Interviewer: The target is a YdhG-like domain-containing protein from Larkinella, and the chain shown may be only one domain of it. The binder is a nanobody of 115 residues. Here are both chains, each numbered sequentially.

Target: MTVDEYINRQTPEIHRLLDHIRRLILEAAPRIQEKINWGVPFYSHKGQLCYLNPLRSSEVAVDLCFLRGYELTNAQNVLENRGRRTVRSLVIRAGEVNEELIRELLQEAIQLNETSKEKPATFQRKRD

Starting nanobody: EVQLVESGGGLVQAGESLRLSCAASGSLSDFYTVGWYRQPPGKQREGVAAIIDDDVILYAESVKGRFAISKANAKNTVYLQMNSLRPEDTAVYYCKVDYGTRGYWGQGTQVTVSS

The two are predicted to dock like this:
Amino acid sequence: MTVDEYINRQTPEIHRLLDHIRRLILEAAPRIQEKINWGVPFYSHKGQLCYLNPLRSSEVAVDLCFLRGYELTNAQNVLENRGRRTVRSLVIRAGEVNEELIRELLQEAIQLNETSKEKPATFQRKRD
Amino acid sequence: EVQLVESGGGLVQAGESLRLSCAASGSLSDFYTVGWYRQPPGKQREGVAAIIDDDVILYAESVKGRFAISKANAKNTVYLQMNSLRPEDTAVYYCKVDYGTRGYWGQGTQVTVSS
């Protein structure tokens, strides 16, 4: 299943919201990779970047989830922790798409992947 | 270095169950995502199930309600319980773990479901 096919199967309002956020993601850097993974749109740029999770509720909303969210500054204080160790996310509601904010978050996440390469061997395993 | 070894694959009849295991040589608690992928014959590899951040569990639409992912951090093992198997579930199944910009893959285990 392609991301186009996935989006086309959504309700019209979720479809439009997903298309809007998708455009912002794909514009954020050249050659961002896009795939359906584990039933949702996943994005990568030199590693895992983010995924889009439409919320199952009466609201028209999409959760924009940053896989390395804990390493982001969250200077705007808009990314939710929800007791998660690494993922931080922003719930984006129809009619409330703040493009400048989303672009800022995406740029920081992209820079993180571009500058933060492989973990050193000592990180992978620590002995007592 | 992390090594991943899958096991539990085999030949089964449609409607039967299998449980796949993925043993890691390192600590699973250090990884952001732990998941299963599969590669059906002649097709691209696709994500089947993942545990993200020990919290969020995601499934491919084709396996929701039939497959269950879990992990035991104390045993450094990831599991995939596969119920109500169908011929289209035939694939090589791989586990994968990710942290930062790096991912580690297992060698894969074959699952064949006959009609």

Which part of the target does the binder sit on?

Designer: A patch with two characters. One side is greasy and aromatic: Trp38, Val40, Phe42 and Tyr51. The other is rich in positive charge, with Arg84 and Arg85 beside Thr86 and Val87, and Phe123 lies on a nearby loop. In the starting model, the binder's CDR2 covers most of this. Its Ala50, Ile52 and Leu58 face the greasy side, while its Asp53 and Asp55 face the arginines. Everything here, structures and outcomes alike, is a structural model's likely but unverified prediction, not a measurement.

Interviewer: The start is the first baseline. Could Ser29Gly/Leu58Ile cost the binder some of its grip on the target?

Designer: Ser29, in CDR1, hydrogen-bonds through its backbone to the target's Arg85. Leu58, in CDR2, lies against the target's Trp38, Val40 and Phe42. Yes, the grip is predicted to loosen, so the baseline stays. The model can't settle on a docked position for this mutant, which leaves no new contacts to read. Isoleucine is as greasy as leucine but shaped differently, so fit may matter here, though the glycine could equally be to blame.

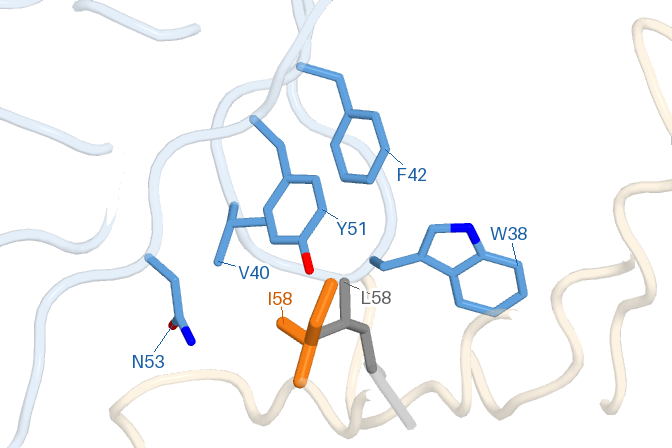
Close-up of Leu58Ile, with the old side chain gray, the new one orange and the target's residues, including Trp38, Val40 and Phe42, blue. Throughout, dashed lines are the polar contacts of just the one model drawn; only those that persist from model to model count as bonds in the text.

Interviewer: Explain what Tyr32Glu/Val56Thr/Gly100Arg does to the binding of the binder.

Designer: Tyr32, in CDR1, rests on the target's Thr86. Val56 in CDR2 only grazes Tyr51, and Gly100 in CDR3 only grazes Gln48. The mutant is predicted to enhance binding, and by a large margin, so it becomes the baseline. The pose shifts. Glu32 still rests on Thr86, Thr56 lightly meets Tyr51 and Asn53, and Arg100 comes near Phe123. Those contacts hardly account for so big a gain. One plausible contributor is the new negative charge of Glu32 near an arginine-rich surface, but the three mutations arrive together.

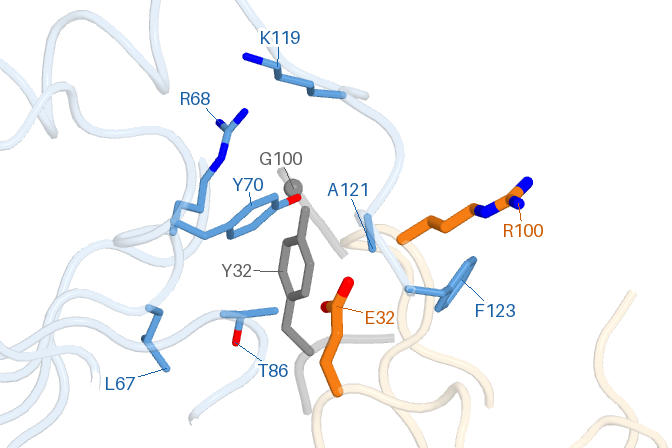
Close-up of Tyr32Glu and Gly100Arg, with the target's Thr86, Tyr70 and Phe123 among the residues drawn.

Interviewer: On that new baseline, is the Ile52Met/Leu58Ala variant predicted to bind the target more strongly?

Designer: Both residues belong to CDR2's greasy face. Ile52 sits against the target's Trp38 and Tyr51, and Leu58 against Trp38, Val40 and Phe42. No, it appears to bind far more weakly in the model, and the baseline holds. Again no reliable docked arrangement emerges. Alanine is much smaller than leucine, so it probably leaves the greasy surface poorly filled. What methionine adds to the damage can't be separated.

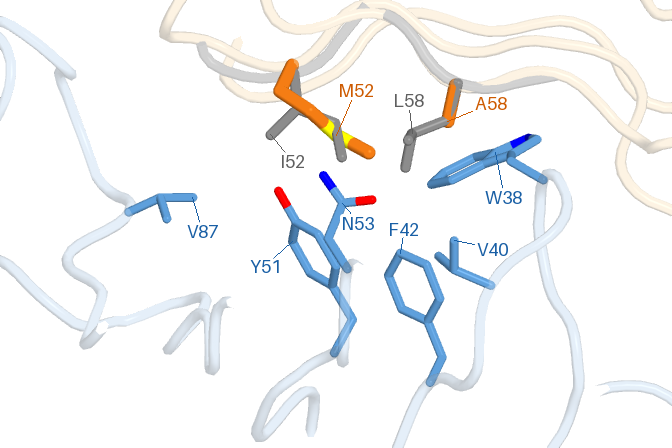
Close-up of Ile52Met and Leu58Ala, the variant laid onto the earlier design's pose, with the target's Trp38, Val40, Phe42 and Tyr51 among the residues drawn.

Interviewer: Would ordering Ala50Trp/Ile52Thr give me a better binder than I have now?

Designer: Ala50 is a small CDR2 residue lying against the target's Trp38, next to Ile52 with its hold on Trp38 and Tyr51. No, the prediction is a much worse binder, so nothing carries forward. The model finds no dependable pose for it. Tryptophan is very bulky for a spot that alanine fills, and threonine is more polar than isoleucine; either change could upset this greasy contact.

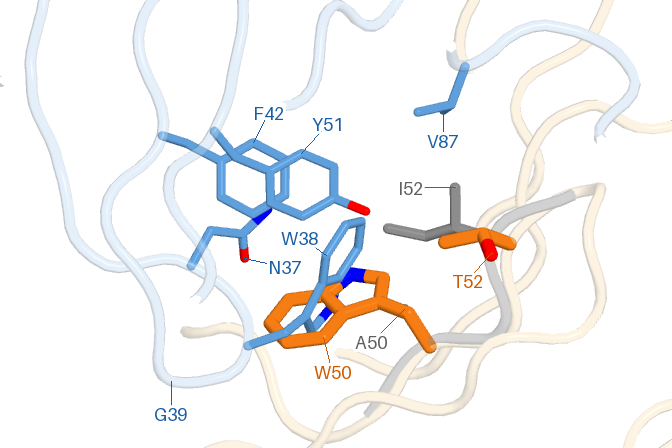
Close-up of Ala50Trp and Ile52Thr, the variant laid onto the earlier design's pose, with the target's Trp38 and Tyr51 among the residues drawn.

Interviewer: How should the Asp53Glu/Thr56Ala/Thr101Val variant be ranked against the baseline in binding the target?

Designer: Asp53 is the busiest residue in CDR2. It lies against the target's Arg84, Arg85 and Thr86, and its side chain hydrogen-bonds to Thr86 and to the backbone of Thr86 and Val87. Thr56 touches Tyr51 and Asn53 lightly, and Thr101 in CDR3 comes near Glu118. The predicted rank is far below the baseline, which stays. The pose moves, and Glu53 keeps only Thr86. Ala56 now meets Val87, Val101 meets nothing steadily, and Leu58 lets go of Trp38 and Val40. New polar contacts from Tyr37, Asp54 and Asp55 don't make up for this. Glutamate has the same charge as aspartate but is longer, so side-chain length seems a likely problem.

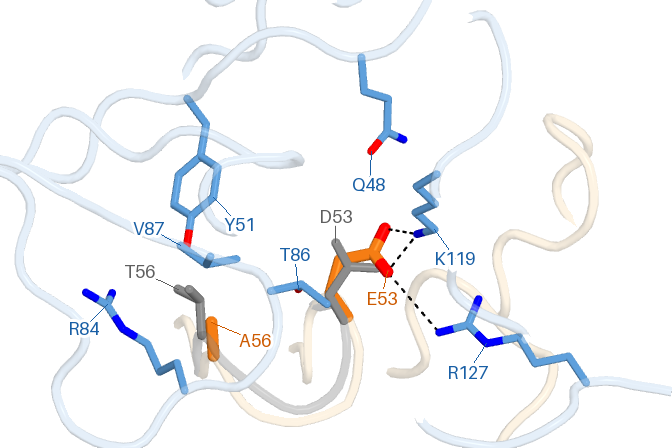
Close-up of Asp53Glu and Thr56Ala, the old binder laid onto the new pose, with the target's Arg84, Thr86 and Val87 among the residues drawn.

Interviewer: Could Ser29Ile/Tyr99Phe/Thr101Asp cost the binder some of its grip on the target?

Designer: Ser29 offers its backbone hydrogen bond to the target's Arg85, Tyr99 in CDR3 has no steady contact, and Thr101 sits near Glu118. Yes, the grip is predicted to loosen greatly, and the baseline is unchanged. Ile29 keeps the backbone bond, and Phe99 even gains contact with Phe123. But Asp101 now sits near Glu118, negative beside negative, and Glu32 loses Thr86 as the pose shifts. Charge repulsion is a reasonable suspect.

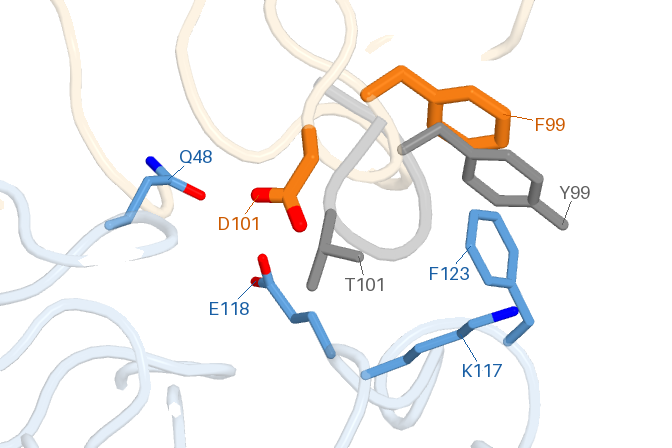
Close-up of Tyr99Phe and Thr101Asp, with the target's Glu118 and Phe123 among the residues drawn.

Interviewer: Explain what Tyr59Glu/Tyr99Pro does to the binding of the binder.

Designer: Tyr59, at the end of CDR2, brushes the target's Trp38 and Gly39, while Tyr99 has no lasting partner. The mutant is predicted to impair binding, so it is dropped. Oddly, contacts appear: a backbone-to-backbone hydrogen bond between Glu59 and Trp38, Pro99 against Trp38, and Arg100 engaging Gln48. Glu32 loses Thr86 in the shifted pose. The contacts don't really explain the result; proline's stiffness in the CDR3 loop may contribute.

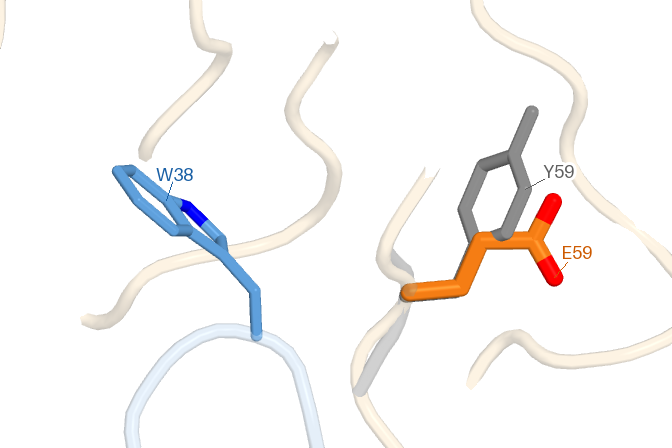
Close-up of Tyr59Glu with the target's Trp38.

Interviewer: Is the Asp53Leu/Arg100Gly variant predicted to bind the target more strongly?

Designer: Asp53 has the same dense set of contacts with the target's Arg84, Arg85, Thr86 and Val87, and Arg100 merely approaches Phe123. No, it appears to bind much more weakly in the model, and the baseline stands. The docked position becomes too uncertain to interpret. Leucine has neither the charge nor the hydrogen-bonding ability of aspartate, which probably hurts beside two arginines, though the loss of Arg100 comes with it.

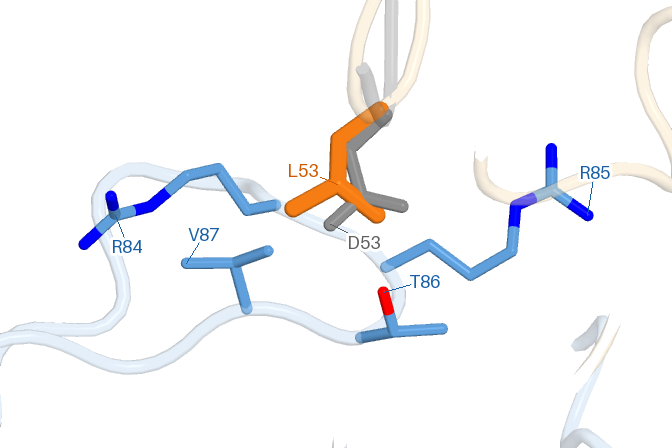
Close-up of Asp53Leu, the variant laid onto the earlier design's pose, with the target's Arg84, Arg85, Thr86 and Val87.

Interviewer: Would ordering Asp54Glu/Asp55Trp give me a better binder than I have now?

Designer: These are Asp53's neighbors in CDR2. Asp54 has no steady contact, and Asp55 lies against the target's Arg84. No, a much worse binder is expected, so the baseline remains. Trp55 covers both Arg82 and Arg84, and the binder's Trp105 reaches Ala121, yet Arg102 ends up near the equally positive Lys119. More contact doesn't mean better predicted binding here. Tryptophan's bulk may disturb the fit, but Glu54 can't be cleared.

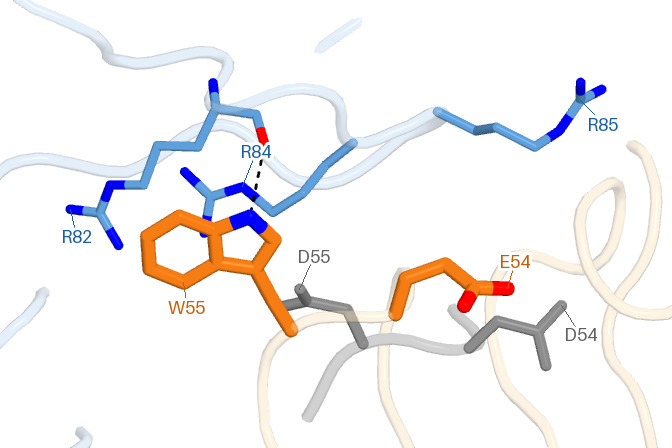
Close-up of Asp54Glu and Asp55Trp, with the target's Arg82, Arg84 and Arg85.

Interviewer: How should the Thr101Arg/Arg102Tyr variant be ranked against the baseline in binding the target?

Designer: Both are in CDR3. Thr101 lies near the target's Glu118 without really engaging it, and Arg102 has no steady contact. The predicted rank is above the baseline, a plain improvement, so this mutant becomes the new baseline. Arg101 forms a salt bridge with Glu118, although it also sits near the like-charged Arg68. Tyr102 lies against Lys119. Pairing opposite charges at Glu118 is the likeliest help, with tyrosine's share unknown.

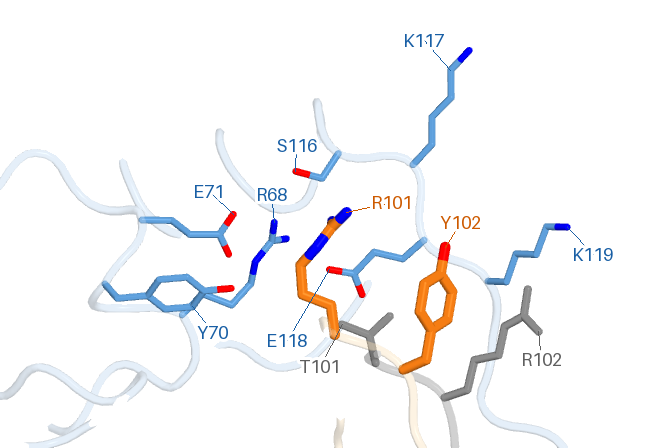
Close-up of Thr101Arg and Arg102Tyr, with the target's Arg68, Glu118 and Lys119 among the residues drawn.

Interviewer: Now the same two positions again. Could Arg101Thr/Tyr102Ser cost the binder some of its grip on the target?

Designer: Arg101 holds the salt bridge to the target's Glu118, and Tyr102 covers Lys119. Yes, the grip is predicted to loosen, and the baseline keeps both residues. Thr101 still meets Glu118, now through a backbone hydrogen bond, but Ser102 finds no steady partner and the pose shifts. Threonine has no charge with which to form a salt bridge, and serine is much smaller than tyrosine; either loss may matter.

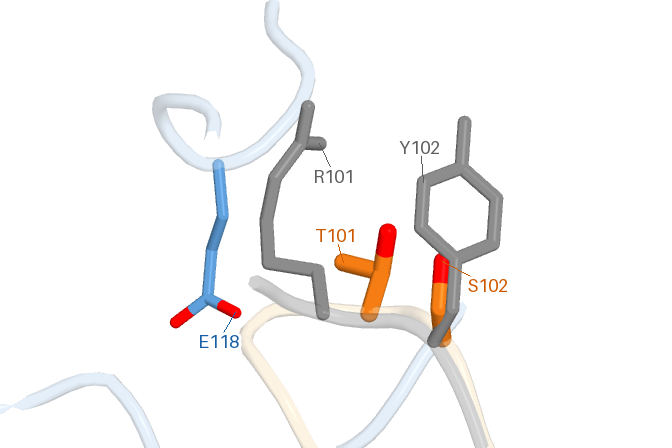
Close-up of Arg101Thr and Tyr102Ser, the old binder laid onto the new pose, with the target's Glu118.

Interviewer: Explain what Asp55Thr/Asp98Glu does to the binding of the binder.

Designer: Asp55 rests on the target's Arg84, and Asp98, at the start of CDR3, just grazes Gln48. The mutant is predicted to enhance binding plainly, and it becomes the baseline. Thr55 barely meets Arg84, while Glu98 hydrogen-bonds to Gln48, perhaps because its longer side chain reaches farther. The pose shifts too: Val2 and Phe31 now rest on Phe123, and Asp54 gains a salt bridge with Arg85. A few contacts from Leu58, Tyr59 and Glu61 are lost. Which mutation drives the gain isn't clear.

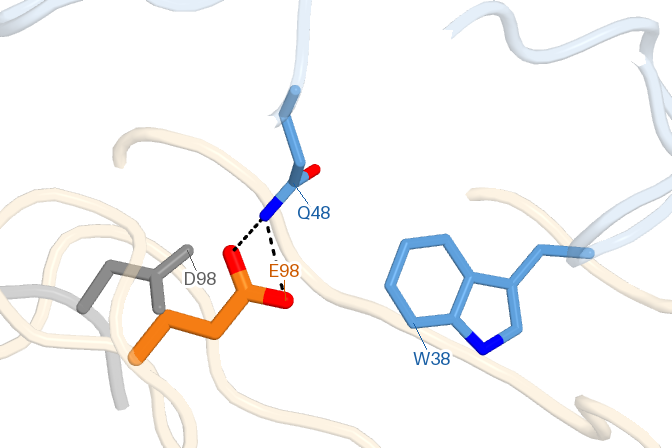
Close-up of Asp98Glu, with the target's Trp38 and Gln48.

Interviewer: Is the Gly26Ala/Thr55Lys variant predicted to bind the target more strongly?

Designer: Neither residue does much in the baseline: Gly26 in CDR1 skims the target's Arg125, and Thr55 skims Arg84. No, it appears to bind more weakly in the model, so the baseline stays. Lys55 now lies along Arg84, and Ala26 lightly touches Thr122. Glu32 and Thr33 gain hydrogen bonds to Gln48, but Glu32 gives up Thr86. Putting lysine against an arginine sets positive against positive, a likely penalty.

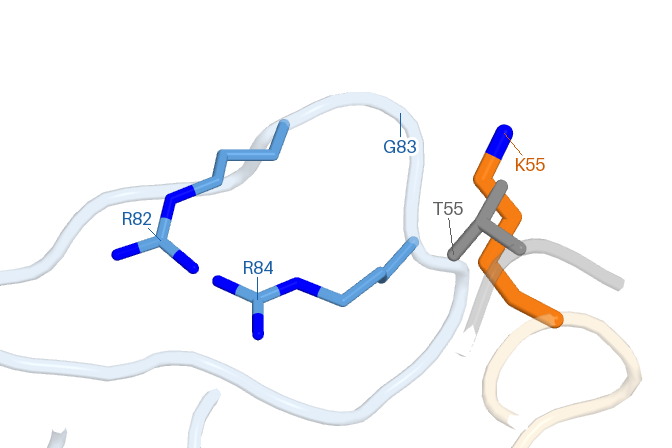
Close-up of Thr55Lys, with the target's Arg82, Gly83 and Arg84.

Interviewer: Would ordering Gly26Thr/Ser27His/Arg101Lys give me a better binder than I have now?

Designer: Gly26 and Ser27 have only slight contact with the target's Arg125 and Lys126. Arg101 matters more: in the current pose its side chain lies on Leu67 and hydrogen-bonds to that residue's backbone and to Thr86. No, a much worse binder is predicted, and the baseline holds. Lys101 bonds to the backbone of Ser116 instead, His27 touches nothing steadily, and Glu32 loses Thr86. Lysine keeps the positive charge but has fewer hydrogen-bonding groups than arginine, so charge alone may not be enough.

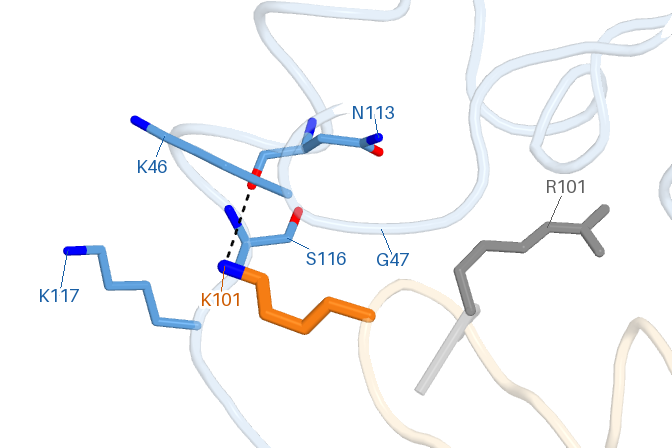
Close-up of Arg101Lys, the old binder laid onto the new pose, with the target's Ser116 and Lys117 among the residues drawn.

Interviewer: How should the Asp54Asn/Tyr102Leu variant be ranked against the baseline in binding the target?

Designer: Asp54 holds its salt bridge with the target's Arg85, and Tyr102 now lies on Pro120. The predicted rank is far below the baseline, which carries on. Asn54 has no steady contact, Leu102 only brushes Glu118, and Val2 and Phe31 come away from Phe123 as the pose shifts. Asparagine is uncharged, so it can't replace the salt bridge; the loss of the aromatic tyrosine may add to the harm.

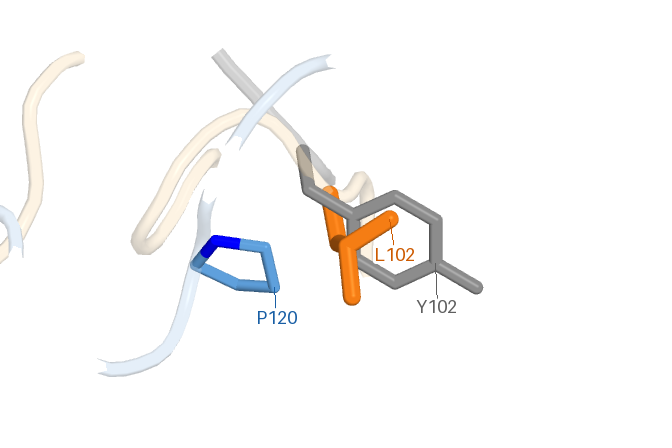
Close-up of Tyr102Leu with the target's Pro120.

Interviewer: Could Arg100Gly/Arg101Asp cost the binder some of its grip on the target?

Designer: Arg100 lightly touches the target's Tyr70 and Pro120, while Arg101 engages Leu67 and Thr86. Yes, the grip is predicted to loosen, and both arginines stay in the baseline. Gly100 and Asp101 make only slight contacts, around Lys46 to Gln48. Glu32 gains a hydrogen bond to Thr86, but Val2 leaves Phe123. Aspartate is shorter than arginine and oppositely charged, so it probably can't stand in for it.

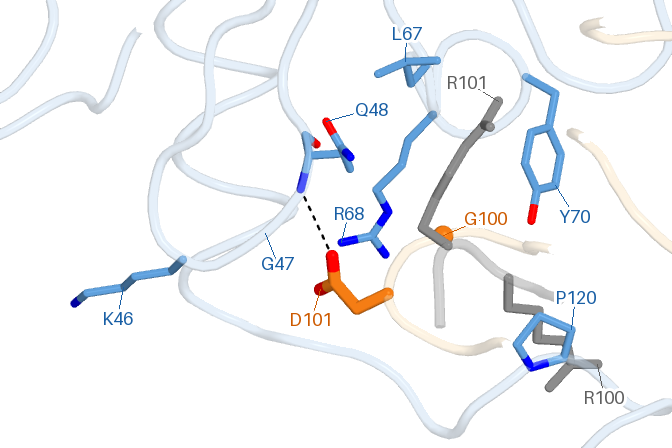
Close-up of Arg100Gly and Arg101Asp, with the target's Gln48, Leu67, Tyr70 and Pro120 among the residues drawn.

Interviewer: Explain what Ser29Arg/Phe31Arg/Tyr99Ser does to the binding of the binder.

Designer: Ser29 and Phe31 each hydrogen-bond through the backbone to the target's Arg85, and the rings of Phe31 and Tyr99 rest on Phe123. The mutant is predicted to impair binding badly, so the baseline survives. Arg29 keeps its backbone bond, but Arg31 and Ser99 have no steady contact. Val2 also leaves Phe123, and the salt bridge from Asp54 to Arg85 disappears. Taking two aromatic side chains away from Phe123 is a likely cause.

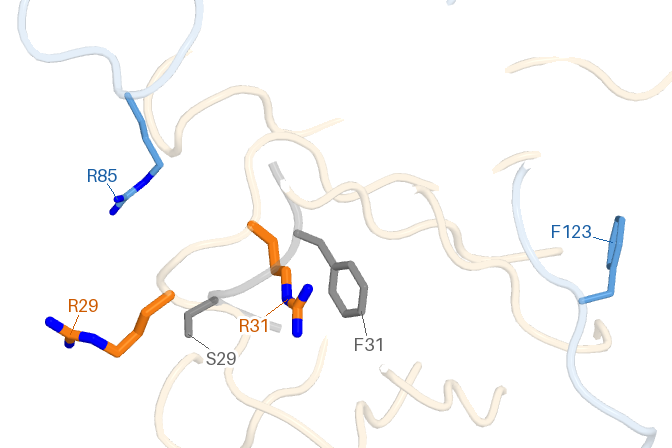
Close-up of Ser29Arg and Phe31Arg, with the target's Arg85 and Phe123.

Interviewer: Is the Thr33Phe/Arg100Ile/Tyr102Phe variant predicted to bind the target more strongly?

Designer: Thr33, in CDR1, sits against the target's Trp38. Arg100 lightly touches Tyr70 and Pro120, and Tyr102 rests on Pro120. No, it appears to bind far more weakly in the model. Phe33 loses steady contact, and Tyr37 loses its hydrogen bond to Asn37. Ile100 does settle on Tyr70 and Thr86, and Phe102 on Lys119. Phenylalanine may simply be too large for threonine's place, though the three changes can't be separated.

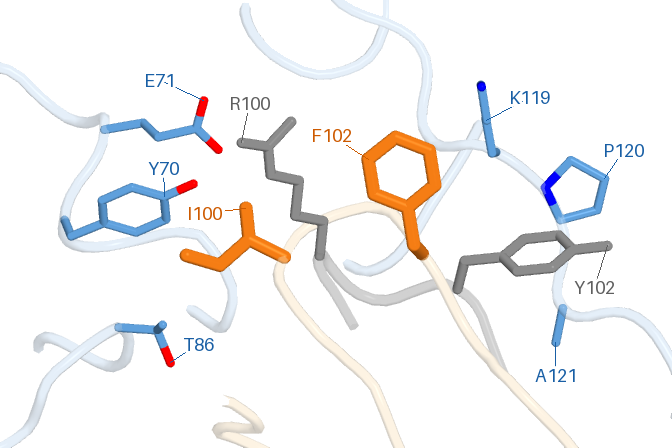
Close-up of Arg100Ile and Tyr102Phe, with the target's Tyr70, Thr86, Lys119 and Pro120 among the residues drawn.

Interviewer: So which design finishes on top?

Designer: The Asp55Thr/Asp98Glu mutant, which also carries Tyr32Glu, Val56Thr, Gly100Arg, Thr101Arg and Arg102Tyr. It is predicted to bind far better than the start, with a confidently modelled interface.

Final nanobody: EVQLVESGGGLVQAGESLRLSCAASGSLSDFETVGWYRQPPGKQREGVAAIIDDTTILYAESVKGRFAISKANAKNTVYLQMNSLRPEDTAVYYCKVEYRRYGYWGQGTQVTVSS

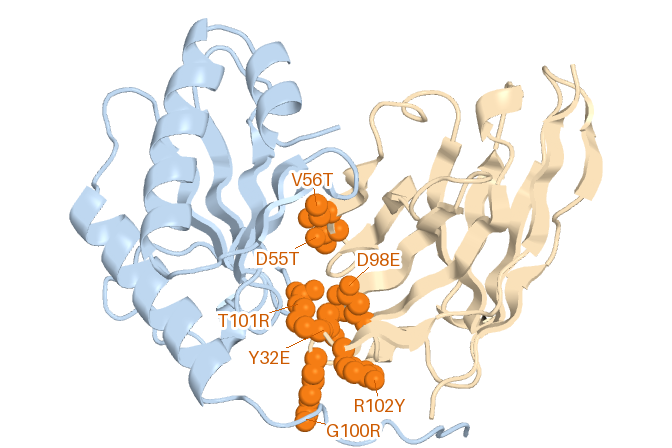
The whole final complex, target pale blue and binder pale orange, with the side chains that differ from the start as orange spheres.

Interviewer: What does this target want from a binder?

Designer: Against Trp38, Phe42 and Tyr51, the predictions favor a snug greasy face: small Ala50, with Ile52 and Leu58. Every replacement tried there falls, though always in company. Thr33 also seems best kept small.

Facing the arginines, they favor Asp53, since both the longer glutamate and the uncharged leucine do far worse, again alongside other changes. Asp54 is best kept for its salt bridge to Arg85. At position 55, threonine sits in the best design, while bulky tryptophan and positive lysine both appear in losing mutants. Glu32 belongs to the largest gain, but no mutant tests it alone.

Phe123 favors aromatic company from Phe31 and Tyr99. In CDR3, Glu98 suits Gln48, and Arg101 does better than threonine, lysine or aspartate, with partners changing each time. Tyr102 outlasts serine, leucine and phenylalanine on the same terms. At position 29 the backbone does the bonding, and changing the side chain never coincides with a gain.

What to avoid is positive charge against Arg84, negative charge near Glu118, and bulk where a small residue already fits. And don't judge a mutant by added contacts alone: several gain some and are still predicted to bind worse.